# Designing a minibinder against a bacterial transcriptional regulator

A tryptophan on a loop is the most distinctive residue of this site, its large ring lying near helices rich in arginine and glutamate. The target is a transcriptional regulator from the Terrabacteria group, possibly just one domain of it, and the binder is an 80-residue miniprotein. All structures and outcomes here are computed, and none has been measured.

Target sequence: MRMAQTRTRELGPAARPVAVAEDLDDASAPKASGRVELPRHIRWSGPPLTYDLSDRADRARVYEQVLREGTEDDVRFYVDADQLRELWDELVLPPAVRRAWADWLGRHRREM

Starting binder: PTFRLTREQVRRILASERAIGDLLSVRIDLPDDDDPRTLIKVELSYDPEMTPRAAKRAGDAFVYFVNHPEAPSFLDVLNQ

Predicted structure:
Amino acid sequence: MRMAQTRTRELGPAARPVAVAEDLDDASAPKASGRVELPRHIRWSGPPLTYDLSDRADRARVYEQVLREGTEDDVRFYVDADQLRELWDELVLPPAVRRAWADWLGRHRREM
Amino acid sequence: PTFRLTREQVRRILASERAIGDLLSVRIDLPDDDDPRTLIKVELSYDPEMTPRAAKRAGDAFVYFVNHPEAPSFLDVLNQ
Repeated sequence: MRMAQTRTRELGPAARPVAVAEDLDDASAPKASGRVELPRHIRWSGPPLTYDLSDRADRARVYEQVLREGTEDDVRFYVDADQLRELWDELVLPPAVRRAWADWLGRHRREM
Repeated sequence: PTFRLTREQVRRILASERAIGDLLSVRIDLPDDDDPRTLIKVELSYDPEMTPRAAKRAGDAFVYFVNHPEAPSFLDVLNQ
């Protein structure tokens, strides 16, 4: 009878810094619109893909990639704060990214 | 959920380990033998802070990725 030592490999989220653009609600800066192809440092895997930001599903995919991989300047260019609020519940984000932006959203609520 | 996967499917998981690990917790129980027919137990779990919708999308992307060897990476599947 063998005294089995299981060899396991585990993958999972690690703590890492998250780029949060604290001034994202500043509406003075130009934003990406229309059809975009993300820079390679953001979409580093898979073939190039063009997204149409007027399409809700495409906008969500862009936001997920930018929030996960982008710099603060990338976030300022690609992410509109009101559209982020609209999409928030459907975004699939690493836990650390999601926590950082949930905190930002809680601190920057829109009054209606 | 638990999967029984081939060695090639596991190789593809490990080739996308950063992207998969960012969103999912994956445990892979590597067998001691070299038999290429031996299936590998893989257990997937989710961060409890994920919404059911996000967990479903991440899990569906994982299942698609492992079952479609033509897909170039996990992120390519997820970000469609």

In the starting model, the binder's second strand pairs with the target strand running from Arg7 to Leu11. The binder's first two helices meet the target around Val92, and its third lies against the loop bearing Trp44. Each trial makes one change to the binder and is compared with the incumbent, the best design so far.

## 1. Asparagine 79 to leucine

Changing asparagine 79 to leucine, in the third helix, leaves the modelled interaction about as strong as before. The asparagine hydrogen-bonds to the target's Gln65 and, through a backbone contact, Tyr51. Leucine gives up those bonds and rests against the target's Arg61 and Gln65, so nonpolar contact may offset the loss. The starting design remains the incumbent.

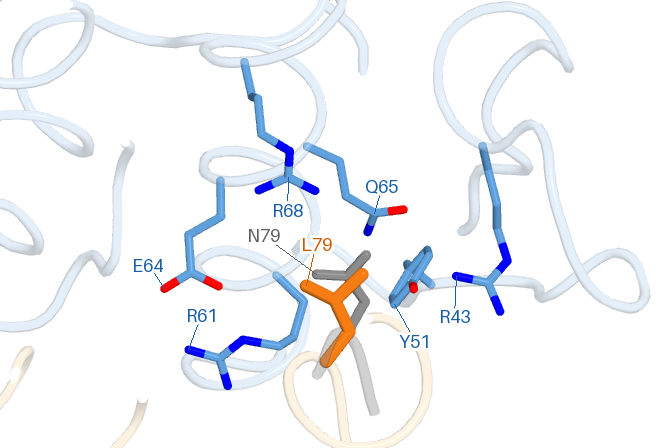
Asparagine 79 to leucine, with the old side chain gray, the new one orange, and target residues including Tyr51, Arg61 and Gln65 blue. Throughout, dashed lines are the polar contacts of just the one model drawn; the discussion ignores those that don't recur across predictions.

## 2. Proline 72 to lysine

Proline 72 to lysine makes no real difference to the prediction. This loop proline only grazes the target's Gly46 and Pro47, and lysine finds no lasting partner, so little seems to be at stake. Proline stays.

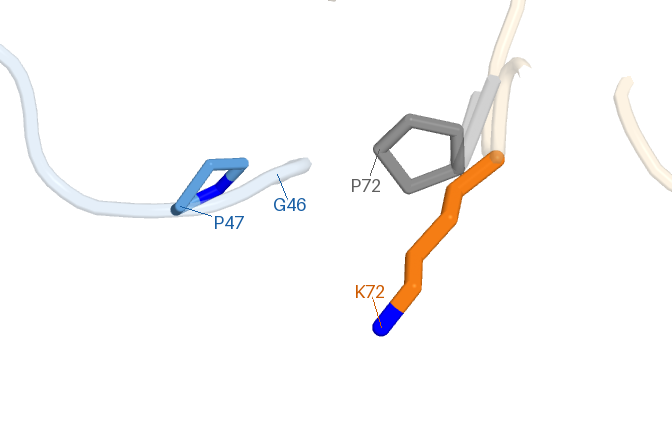
Proline 72 to lysine, beside the target's Gly46 and Pro47.

## 3. Leucine 75 to methionine

With leucine 75 changed to methionine, the design comes out level in the prediction. From the third helix, leucine lies against the target's Trp44, Ser45 and Arg68. Methionine retains only Trp44, which the binder's Arg18 stops touching. A flexible, greasy chain on the ring apparently suffices, but is not adopted.

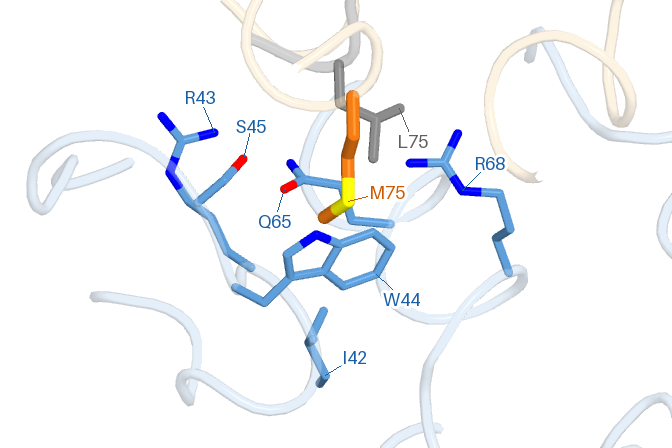
Leucine 75 to methionine, with the target's Trp44, Ser45 and Arg68.

## 4. Arginine 18 to glutamate

Arginine 18 to glutamate, in the first helix, leaves predicted binding essentially unchanged. Arginine leans on the target's Trp44 and forms a salt bridge with Glu69, but also sits near the positive Arg16. Glutamate holds no steady contact. Relief from repulsion may balance the lost attraction, and arginine is retained.

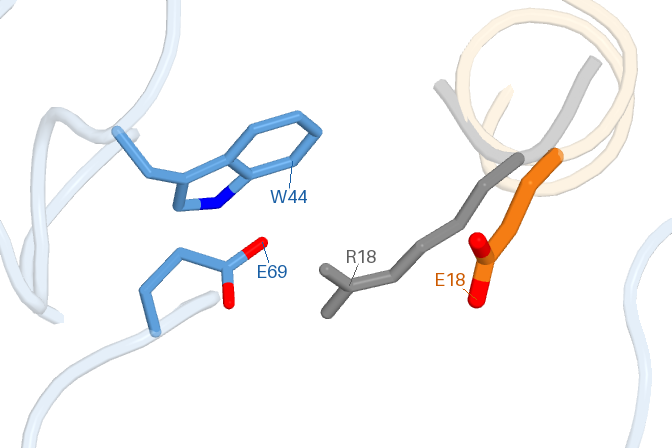
Arginine 18 to glutamate, near the target's Trp44 and Glu69.

## 5. Glutamate 17 to tyrosine

The modelled interaction gets much weaker when glutamate 17 changes to tyrosine. This first-helix glutamate forms a salt bridge with the target's Arg9 and lies against Leu11. With tyrosine, the binder cannot be placed reliably, so there are no new contacts to inspect. The ring may be too bulky beside the paired strands. The change is dropped.

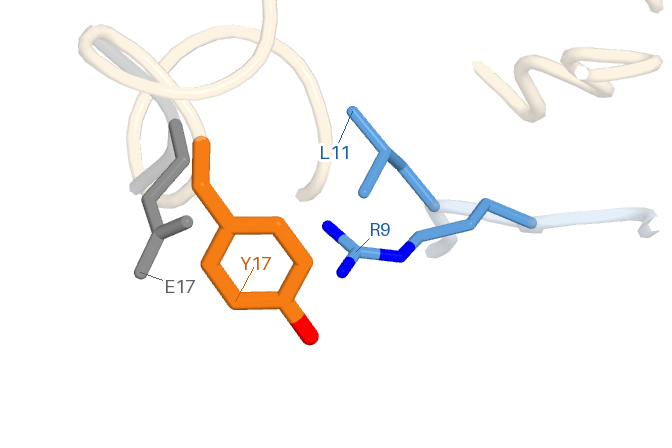
Glutamate 17 to tyrosine, with the target's Arg9 and Leu11.

## 6. Serine 25 to asparagine

Serine 25 to asparagine, in the second strand, comes out ahead in the prediction. Both residues only brush the target's Leu11, Gly12 and Pro13, so the contacts do not explain the gain. This design becomes the incumbent.

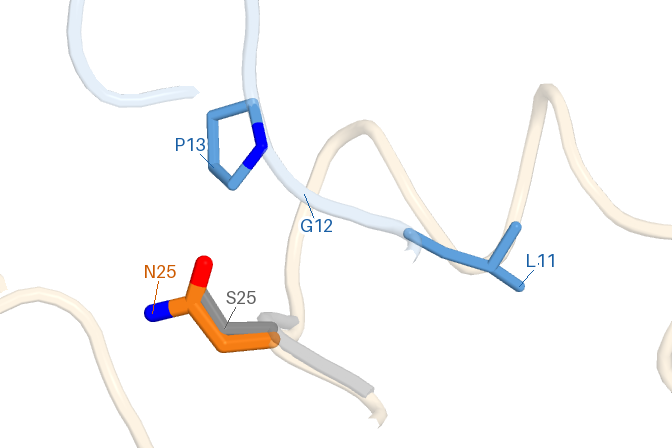
Serine 25 to asparagine, alongside the target's Leu11, Gly12 and Pro13.

## 7. Glutamate 17 to glutamine

Changing glutamate 17 to glutamine holds the modelled interaction steady. The salt bridge to the target's Arg9 becomes a hydrogen bond, and contact with Leu11 survives. Taken with the tyrosine result, this suggests that a slender polar side chain matters more than charge. The incumbent keeps glutamate.

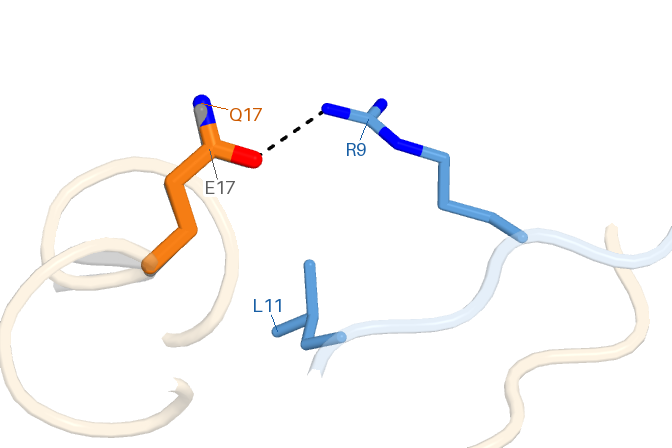
Glutamate 17 to glutamine, with the target's Arg9 and Leu11.

## 8. Aspartate 29 to threonine

Aspartate 29 to threonine finishes about even in the prediction. In the second strand, aspartate skims the target's Thr6, Arg7 and Thr8. Threonine skims Arg7 and Thr8, while the binder's Arg27 settles against the target's Glu10. The pairing here runs through backbone atoms, which may explain the indifference. Aspartate stays.

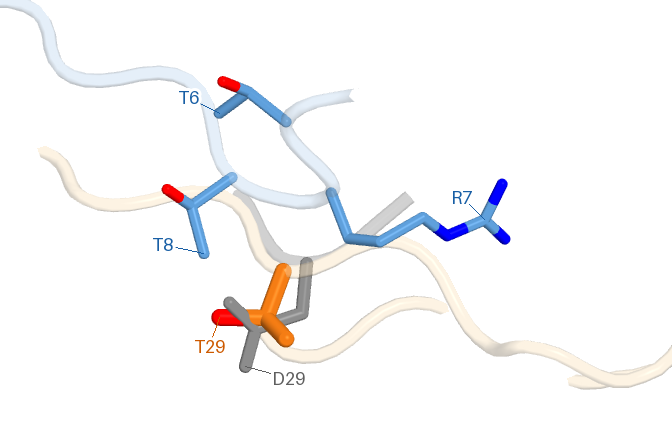
Aspartate 29 to threonine, opposite the target's Thr6, Arg7 and Thr8.

## 9. Arginine 57 to tyrosine

Arginine 57 to tyrosine, in the second helix, makes the modelled interaction weaker. Arginine lies against the target's Val92 and Arg61 and forms a salt bridge with Glu64. Tyrosine keeps only Val92. The bridge seems to be worth more than the cost of approaching the positive Arg61, and arginine remains.

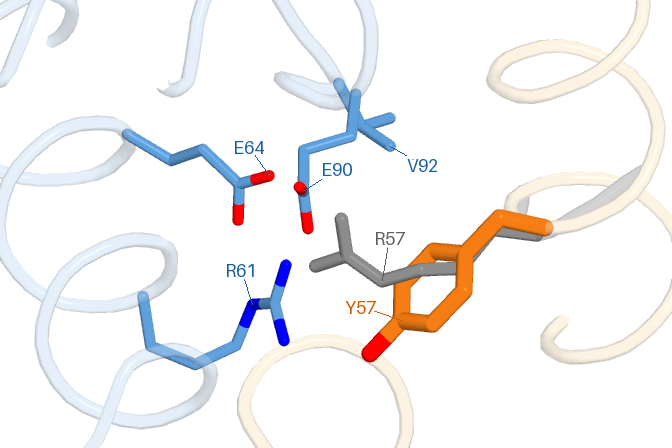
Arginine 57 to tyrosine, among the target's Arg61, Glu64 and Val92.

## 10. Leucine 75 to arginine

The prediction hardly moves for leucine 75 to arginine. Arginine keeps contact with the target's Trp44 and gains a salt bridge to Glu69, but approaches the like-charged Arg68. Both this position and the binder's Ser73 lose the target's Ser45. Gains and losses plausibly cancel, and leucine stays.

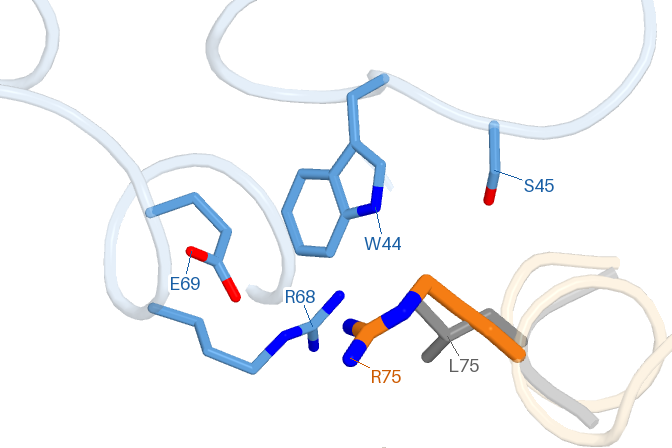
Leucine 75 to arginine, with the target's Trp44, Ser45, Arg68 and Glu69.

## 11. Threonine 51 to aspartate

Threonine 51 to aspartate falls far behind in the prediction. This loop threonine lightly touches the target's Asp89 and Arg98, while aspartate touches only Asp89. The binder's Glu49 and Arg53 also stop resting on the target's Arg99 and Glu90, respectively. Repulsion between the aspartates may unsettle the region. The change is discarded.

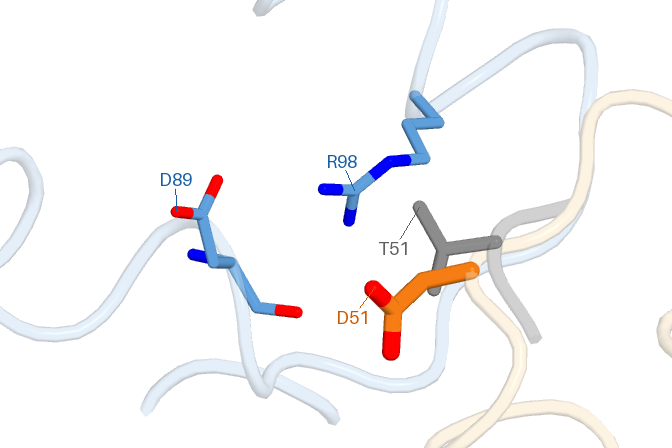
Threonine 51 to aspartate, near the target's Asp89 and Arg98.

## 12. Aspartate 47 to tyrosine

With aspartate 47 changed to tyrosine, the modelled interaction gets much stronger. This loop aspartate contacts the target's Pro95, whereas tyrosine reaches both Pro13 and Pro95. Aromatic rings sit well against prolines, and this one probably ties together separate stretches of the target.

Hydrogen bonds also appear from the binder's Asp22 to the target's Ala14 backbone, and from the binder's Asn25 to the target's Glu10 and Leu11 backbone. This is the new incumbent, carrying Asn25 and Tyr47.

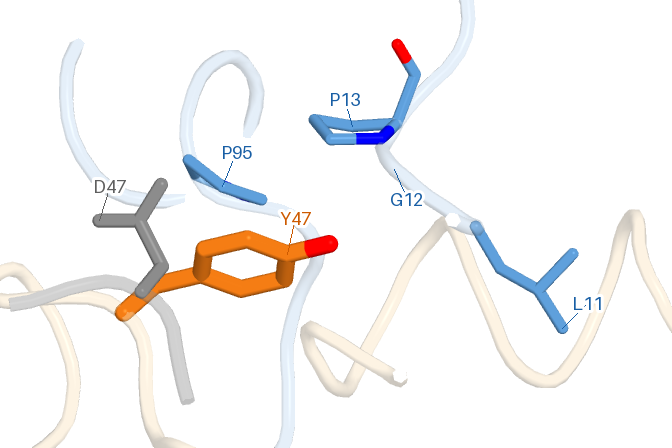
Aspartate 47 to tyrosine, with the target's Pro13 and Pro95.

## 13. Arginine 53 to lysine

Arginine 53 to lysine, in the second helix, ties with the incumbent in the prediction. Arginine forms a salt bridge with the target's Glu90, close to the positive Arg56. Lysine still lies against Glu90 but bridges to Asp89. Either cation appears to suit this acidic patch, and arginine is kept.

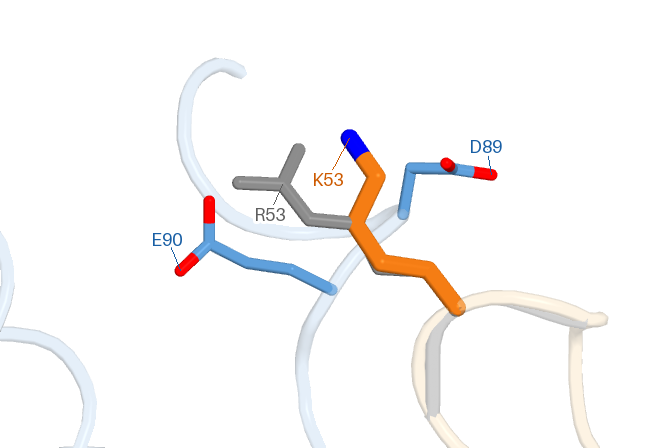
Arginine 53 to lysine, facing the target's Asp89 and Glu90.

## 14. Arginine 4 to phenylalanine

Predicted binding stays about the same after arginine 4 changes to phenylalanine. Neither side chain makes lasting contact with the target from this first-strand position, which probably accounts for the result. The incumbent stands.

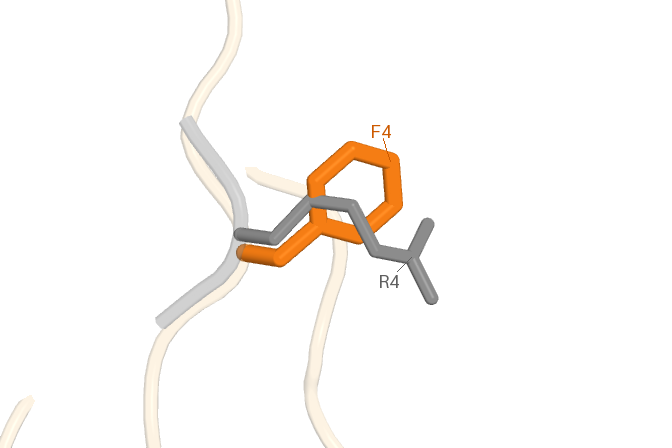
Arginine 4 to phenylalanine, with no target residue near enough to draw.

## 15. Arginine 57 to glutamate

Arginine 57 to glutamate comes out far behind in the prediction. Like tyrosine, glutamate keeps the target's Val92 but loses Arg61 and the Glu64 salt bridge. The binder's Asp22 also loses its bond to the target's Ala14. Placing negative charge near Glu64 may explain the steeper penalty. Arginine again stays.

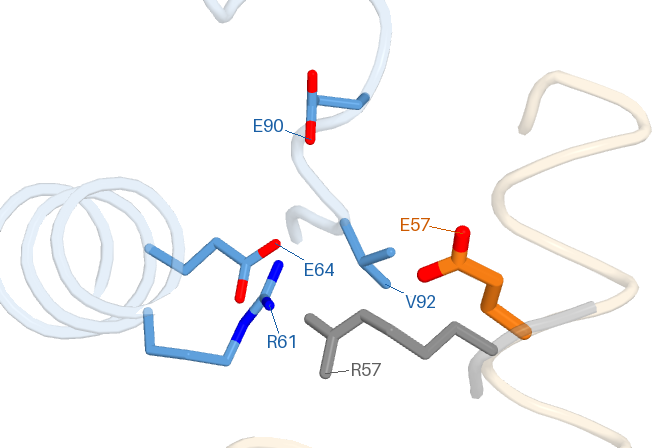
Arginine 57 to glutamate, among the target's Arg61, Glu64, Glu90 and Val92.

## 16. Glycine 21 to isoleucine

Changing glycine 21 to isoleucine, in the first helix, greatly weakens the modelled interaction. Glycine just grazes the target's Leu11, Gly12 and Pro13. Isoleucine presses on Leu11 and Gly12, but the binder's Asp22 and Asn25 lose their hydrogen bonds to the target backbone. The added bulk probably wedges the chains apart, so glycine remains.

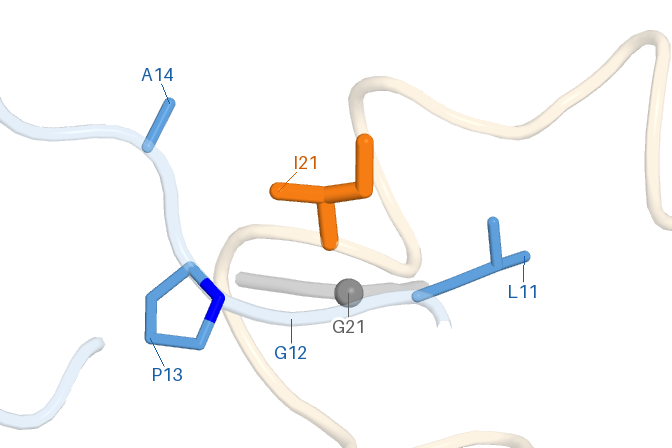
Glycine 21 to isoleucine, beside the target's Leu11, Gly12, Pro13 and Ala14.

## 17. Leucine 24 to glutamine

Leucine 24 to glutamine ends up behind in the prediction. This loop leucine has only glancing contact with the target's Leu11, and glutamine is similarly faint against Leu11, Gly12 and Pro13. Yet the binder's Asp22 and Asn25 lose their hydrogen bonds to the target's Ala14, Glu10 and Leu11. Leucine may hold the loop in shape, and it is retained.

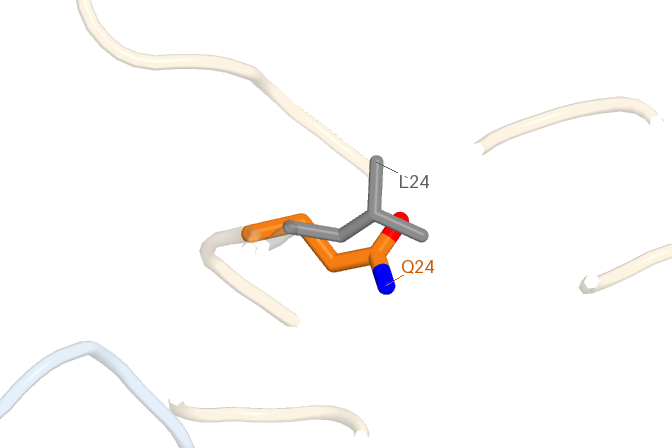
Leucine 24 to glutamine, with no target residue close enough to show.

## 18. Aspartate 76 to serine

The modelled interaction gets stronger with aspartate 76 to serine, in the third helix. Aspartate forms a salt bridge with the target's Arg43, while serine only brushes Arg43, Gly46 and Pro47. However, the binder's Leu75 now lies against the target's Ser45 and Arg68, and the binder's Asn79 hydrogen-bonds to the target's Glu64. The smaller residue may let the helix seat better. The change is kept.

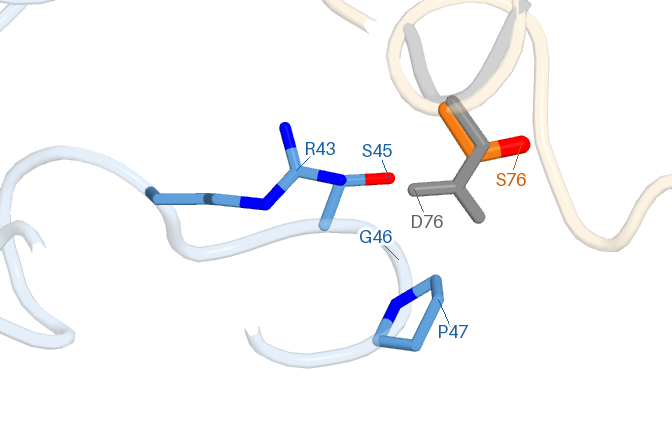
Aspartate 76 to serine, with the target's Arg43, Ser45, Gly46 and Pro47.

## What this target wants from a binder

The best design combines serine 25 to asparagine, aspartate 47 to tyrosine and aspartate 76 to serine. It comes out far ahead of the start in the prediction, with a confidently modelled interface.

Final binder: PTFRLTREQVRRILASERAIGDLLNVRIDLPDDDDPRTLIKVELSYYPEMTPRAAKRAGDAFVYFVNHPEAPSFLSVLNQ

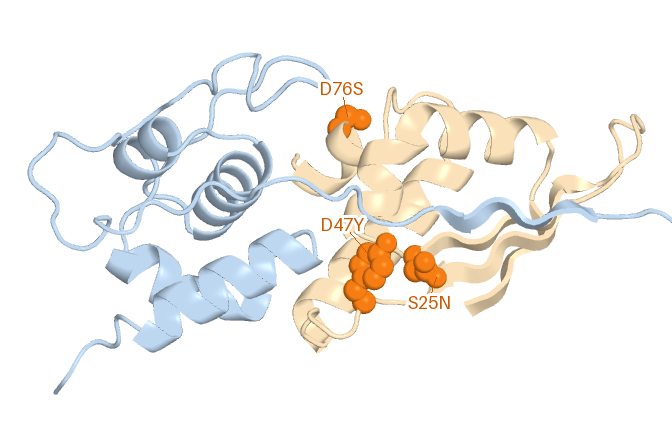
The final complex, with the target pale blue, the binder pale orange and the changed side chains as orange spheres.

The modelled interface rests on backbone pairing of the binder's Val26, Ile28 and Leu30 with the target's Leu11, Arg9 and Arg7, and on the binder's Leu23, Ala54 and Leu78 covering the target's Val92. No trial changes these residues.

The predictions favor an aromatic ring at binder position 47, spanning the target's Pro13 and Pro95, and arginine at 57, reaching the target's Glu64. Along the target strand, they favor glutamate or glutamine at binder position 17, glycine at 21, leucine at 24 and asparagine at 25. Binder position 53 accepts either arginine or lysine. Near the target's Trp44, leucine, methionine or arginine serves at binder position 75, and serine is preferred to aspartate at 76.

The predictions disfavor bulk at binder positions 17 and 21, glutamine at 24, loss of the arginine at 57, and acidic side chains at 51 or 57, where the target presents acids of its own.